# Minibinder variants against the antiterminator LoaP

The target is the bacterial antiterminator LoaP.

Target sequence: MWYVVQTVGGQEKHVLDLINKLVDEELIQESFIPQYEVKKRIQGVWKMRTEVLLPGYIFVITDHPGKLREALRSVPKFTRLLGNNDVFTPLDDQEAAFINAFTQPGHRVVEFSNGVMEGDEIVILNGPLMNQTGLIKKLDRHKRLAYLEMEILGRMKTIKVGLEIVRKKP

Starting binder sequence: MEILLQKEYYRVVKTDDGKTYFEFFQNGEWKRVQFPTNRQIKVLLEVLVEMAELFGLEVFDSEEEIEELKEFLKEFKKLIQ

Every structure and every effect on binding described here is predicted by computation, not measured.

## Variant 1: Q34R, V43A and E65H

In the starting binder, loop residue Gln34 grazes target Ser74, Val43 in helix 1 rests against target Lys21, and Glu65 in helix 2 forms a salt bridge with target Lys77.

Together, the mutations are predicted to weaken binding greatly, so the starting sequence remains the working design. No reliable bound structure emerges. Losing the salt bridge may contribute, but the three effects cannot be separated.

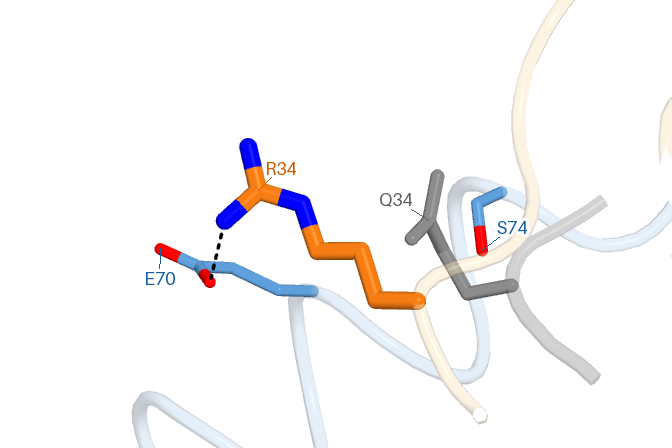
Q34R beside target Glu70 and Ser74, with the old side chain in gray, the new one in orange and target residues in blue. These views use one predicted model apiece and draw its polar contacts as dashes; the discussion ignores those that don't recur across predictions.

## Variant 2: F24E

Binder Phe24, on strand 3, lies against target Pro76.

Predicted binding is stronger with glutamate, and F24E enters the working design. Glu24 still touches the proline and adds a salt bridge to target Lys77, while binder Asp61 loses its own bridge to that lysine. The likely advantage is that glutamate offers both a short nonpolar stem and a complementary charge.

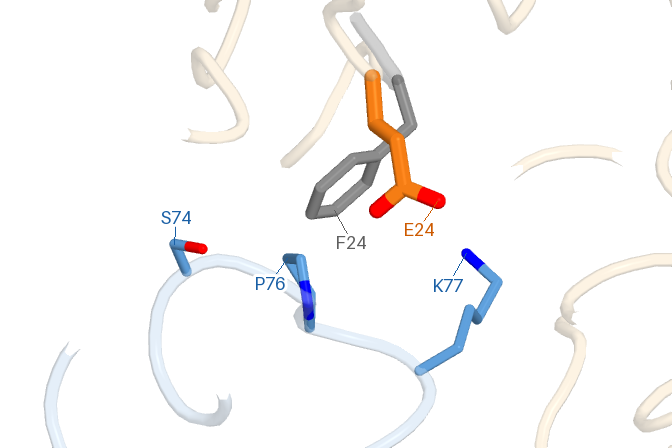
F24E with target Ser74, Pro76 and Lys77.

## Variant 3: F35N, V43E and L44Y

Binder loop residue Phe35 contacts target Leu22 and Val75. In helix 1, binder Val43 only brushes target Lys21, and binder Leu44 meets target Val75.

Predicted binding is much weaker, and the variant is dropped. The binder cannot be placed with confidence. Putting polar groups against two nonpolar target side chains is a plausible cause, though no single mutation can be blamed.

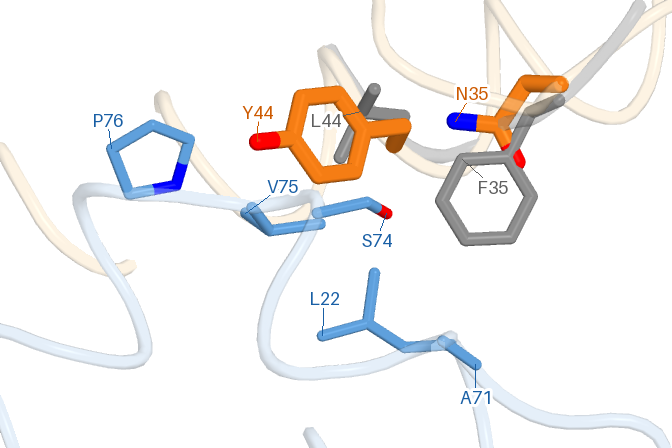
L44Y and F35N, overlaid on the working design's pose, near target Leu22 and Val75.

## Variant 4: Q26E and V33S

Binder Gln26, on strand 3, leans on target Pro76, and binder loop residue Val33 lightly touches target Ser74 and Val75.

Predicted binding is about the same, so the working design stands. Glu26 just reaches target Arg80, and Ser33 grazes target Ser74. Such marginal contacts may count for little, or gains and losses elsewhere may cancel.

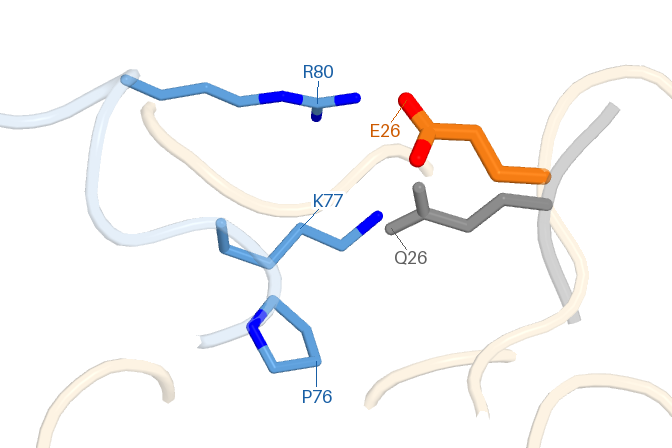
Q26E with target Pro76, Lys77 and Arg80.

## Variant 5: Q26R, V33S and Q34V

Binder Gln26 again starts against target Pro76, with binder Val33 at the fringe of the interface. Next along the loop, Gln34 now rests on target Ser74.

This combination is predicted to strengthen binding, and all three mutations are carried forward. Arg26 has no lasting target contact and Ser33 very little. Val34, however, nestles against target Glu70, Ala71 and Ser74, with a backbone hydrogen bond to the serine. That fit is the likeliest source of the gain, although Q34V is not tested alone.

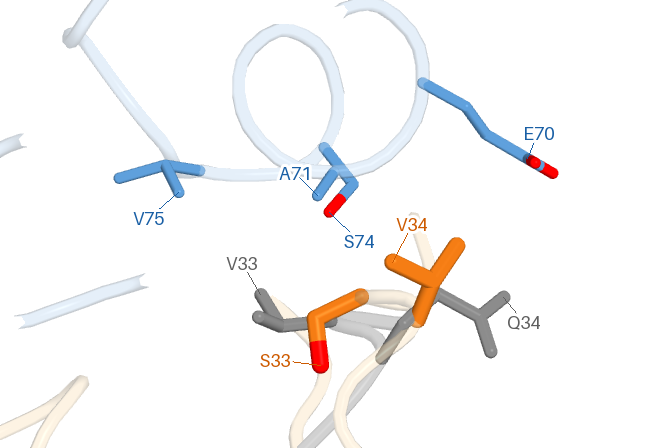
Q34V and V33S with target Glu70, Ala71, Ser74 and Val75.

## Variant 6: F35R, L44F and D61L

Binder Phe35 now contacts target Leu22 and Ala71, while binder Leu44 contacts target Leu22 and Val75. Asp61, in a binder loop, pairs with target Arg80.

The set is predicted to weaken binding sharply and is not kept. With no dependable structure, the suspects are a charge on a nonpolar patch, crowding by a larger side chain and a lost salt bridge.

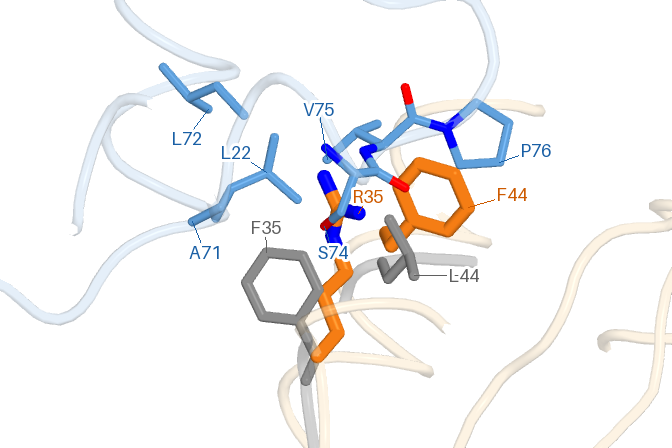
F35R and L44F, overlaid on the working design's pose, near target Leu22, Ala71 and Val75.

## Variant 7: E65R

Binder Glu65 forms a salt bridge with target Lys77, and this mutation reverses its charge.

Predicted binding is far weaker, so glutamate stays. The bound arrangement is uncertain, but an attraction to the lysine has probably become a repulsion.

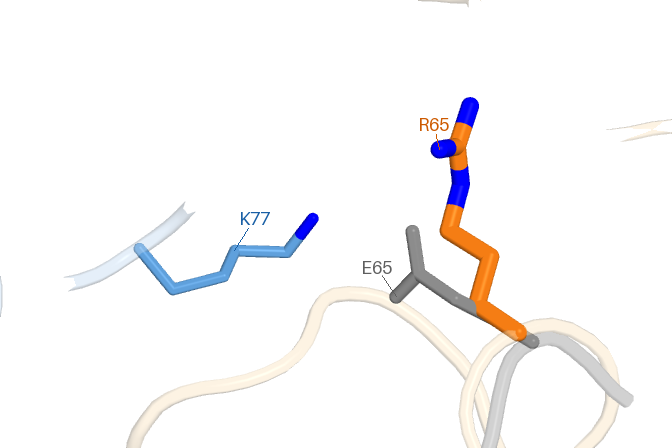
E65R, overlaid on the working design's pose, beside target Lys77.

## Variant 8: E24L, V34L and Q40R

Binder Glu24 also pairs with target Lys77. Binder Val34 sits against target Glu70, Ala71 and Ser74, and binder Gln40, in helix 1, skims target Asp24.

The variant is set aside because predicted binding is much weaker. It yields no convincing complex. Leucine cannot keep the salt bridge at position 24 and may be too long at position 34, but each mutation's share is unknown.

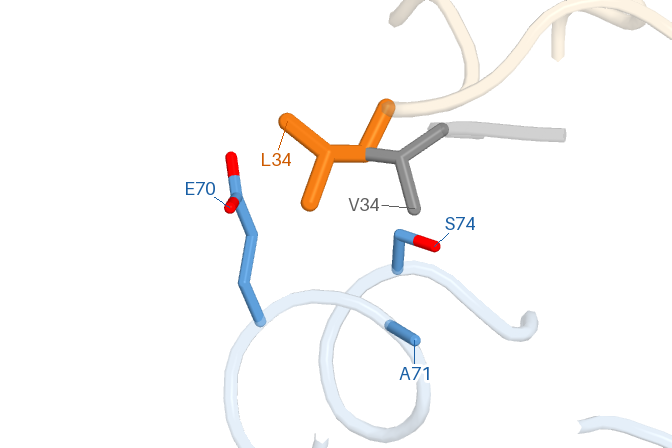
V34L, overlaid on the working design's pose, near target Glu70, Ala71 and Ser74.

## Variant 9: F22A and R26A

Binder Phe22 and Arg26 both lie on strand 3, and neither touches the target consistently.

The two alanines are predicted to strengthen binding greatly, and both join the working design. Ala22 still makes no regular contact, but binder Ala26 and Lys31 now meet target Pro76, and binder Val47 reaches target Phe78. Removing a bulky positive side chain near target Lys77 may let the strand settle closer, though an indirect effect of F22A is also possible.

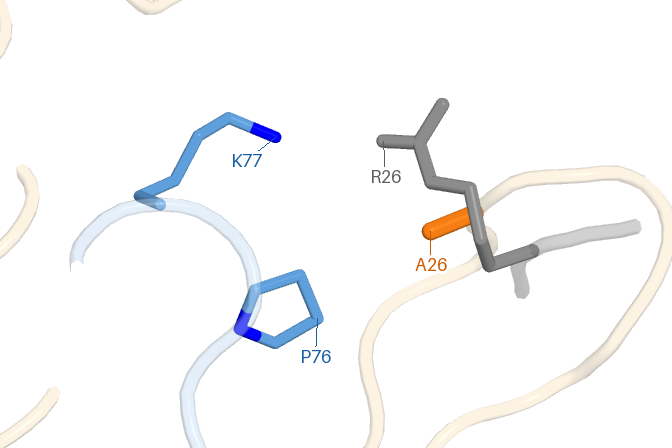
R26A with target Pro76 and Lys77.

## Variant 10: M51Q

From helix 1, binder Met51 reaches among target Leu18, Lys77, Phe78 and Leu81.

With glutamine, predicted binding is far weaker, and methionine is retained. Of those partners, Gln51 keeps only Leu81, and new hydrogen bonds to the target backbone elsewhere do not compensate. Although similar in size, the polar amide probably suits this largely hydrophobic site poorly.

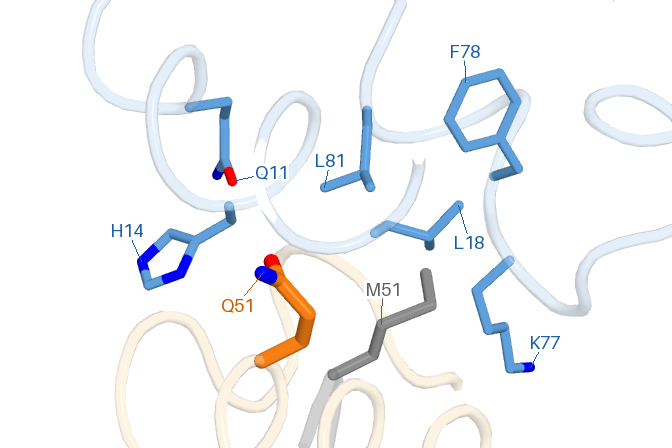
M51Q among target Leu18, Lys77, Phe78 and Leu81.

## Variant 11: V34Y and F55H

Binder Val34 contacts target Glu70, Ala71 and Ser74, while binder Phe55, in helix 1, lies against target Gln11 and Leu81.

This pair is predicted to weaken binding severely and is discarded. Tyr34 keeps the backbone hydrogen bond but loses target Ala71. His55 stays on target Leu81 and hydrogen-bonds to target His14, but leaves Gln11. Poorer nonpolar packing at either position could be responsible.

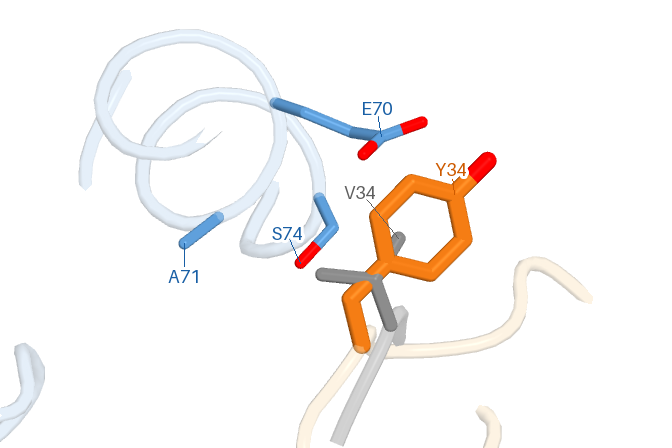
V34Y with target Glu70, Ala71 and Ser74.

## Variant 12: F35L

The ring of binder Phe35 spans target Leu22 and Ala71.

Predicted binding is much weaker with leucine, so phenylalanine stays. Leu35 scarcely reaches target Leu22, and binder Leu44 loses its contact with that residue. Hydrophobicity alone seems insufficient here: the size and shape of the ring probably matter.

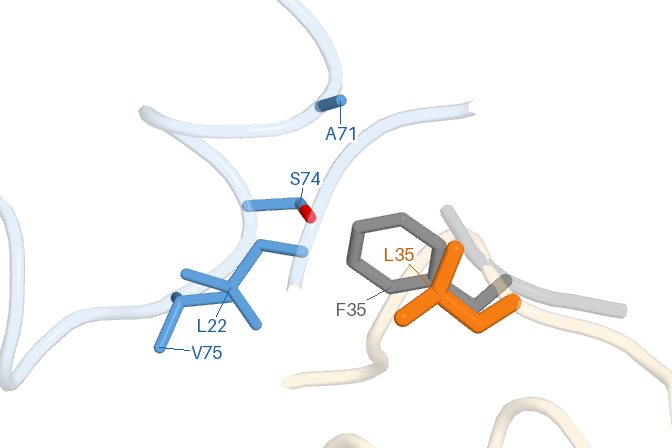
F35L with target Leu22, Ala71, Ser74 and Val75.

## Variant 13: V34R

Binder Val34 fits against the target helix bearing Glu70, Ala71 and Ser74.

Arginine is predicted to weaken binding greatly and is not adopted. No trustworthy bound structure results. A long, charged side chain may not fit where the compact valine does, even with a target glutamate nearby.

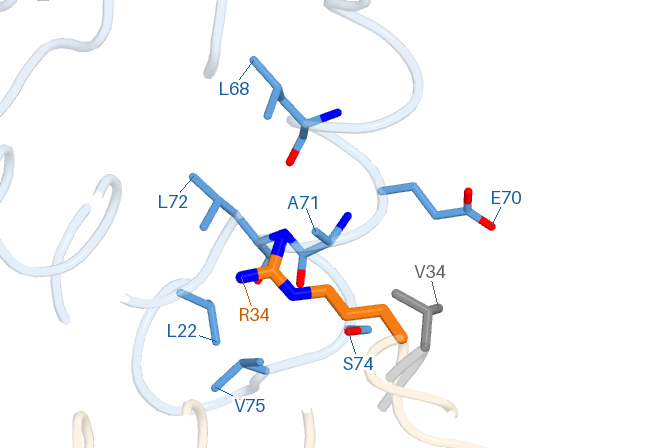
V34R, overlaid on the working design's pose, near target Glu70, Ala71 and Ser74.

## Variant 14: E65R

In the working design, which now carries Ala22 and Ala26, Glu65 still pairs with target Lys77.

Predicted binding is weaker, though the drop is smaller than in variant 7, and Glu65 remains. This time the modelled complex places Arg65 close to the lysine, which supports repulsion as the cause. The improved interface may tolerate the reversal better.

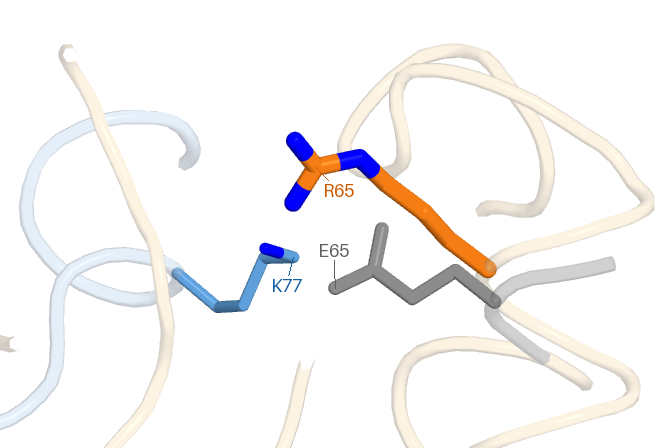
E65R beside target Lys77.

## Variant 15: F35Q and E65Y

Binder Phe35 covers target Leu22 and Ala71, and binder Glu65 offsets the charge of target Lys77.

Replacing both leaves predicted binding far weaker, and neither mutation is kept. The binder's position is unresolved. Losing both the ring and the salt bridge is a likely explanation, consistent with the single mutations at these positions.

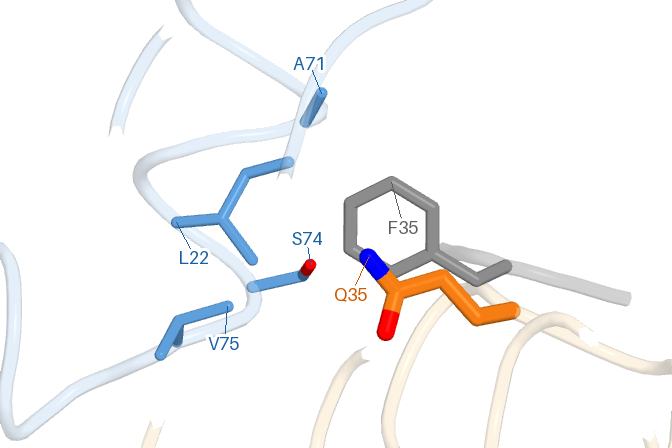
F35Q with target Leu22, Ala71, Ser74 and Val75.

## Variant 16: V47I

Binder Val47, in helix 1, sits against target Leu18 and Phe78. Isoleucine is larger by one carbon.

The mutation is predicted to weaken binding sharply, so valine is retained. Ile47 contacts target Lys21 and Leu22 instead, and binder Leu44 loses target Leu22. The site appears to leave little room for extra bulk.

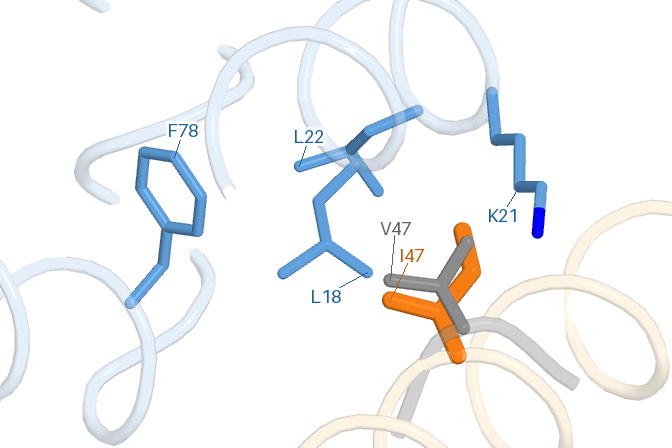
V47I among target Leu18, Lys21, Leu22 and Phe78.

## Variant 17: L54E, F55N and V59F

In helix 1, binder Leu54 touches target His14, and binder Phe55 touches target Gln11 and Leu81. Binder loop residue Val59 contacts target Lys77 and Leu81 and makes a backbone hydrogen bond to target Arg80.

Predicted binding is weaker, and the working design is unchanged. The binder shifts, with Glu54 hydrogen-bonding to target His14 and Asn55 to target Gln11. Phe59 keeps the backbone bond but now lies against target Gln11 and Arg80. The new polar contacts may not repay the packing lost on target Leu81, though no mutation is isolated.

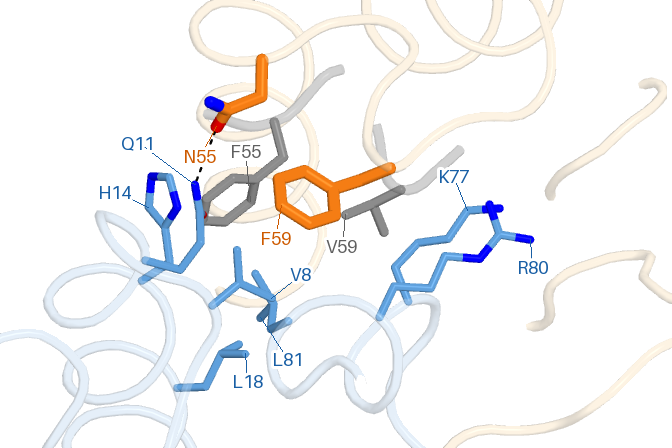
V59F and F55N near target Gln11, His14, Arg80 and Leu81.

## The best design

Variant 9 is the best overall, with much stronger predicted binding than the start. Relative to the starting sequence, it carries F22A, F24E, Q26A, V33S and Q34V.

Final binder sequence: MEILLQKEYYRVVKTDDGKTYAEEFANGEWKRSVFPTNRQIKVLLEVLVEMAELFGLEVFDSEEEIEELKEFLKEFKKLIQ

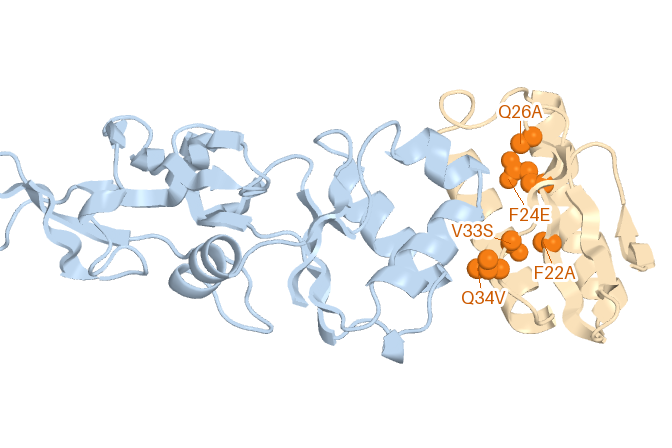
The whole final complex, with the target in pale blue, the binder in pale orange and side chains that differ from the start as orange spheres.

## What LoaP wants from a binder

The predictions favor closely fitted nonpolar side chains over target Leu18, Leu22, Ala71, Phe78 and Leu81. Single mutations give the clearest support for an aromatic ring at binder position 35, compact valines at 34 and 47, and a flexible, hydrophobic methionine at 51. Binder Leu44, Leu54, Phe55 and Val59 extend this surface, though they are changed only in combinations.

They also favor acidic residues facing the target's positive charges. Binder Glu24 and Glu65 pair with target Lys77, and each is supported by a single mutation. In the modelled complex, binder Asp61 also pairs with target Arg80, and binder Glu50 with target Lys21. Alanines at binder positions 22 and 26 are favored as a pair, with Ala26 lying against target Pro76.

The changes to avoid, according to these predictions, are a positive charge at binder position 65, a polar side chain at 51, loss of the ring at 35, and extra bulk at 34 or 47. Even conservative mutations such as F35L and V47I carry a large predicted cost.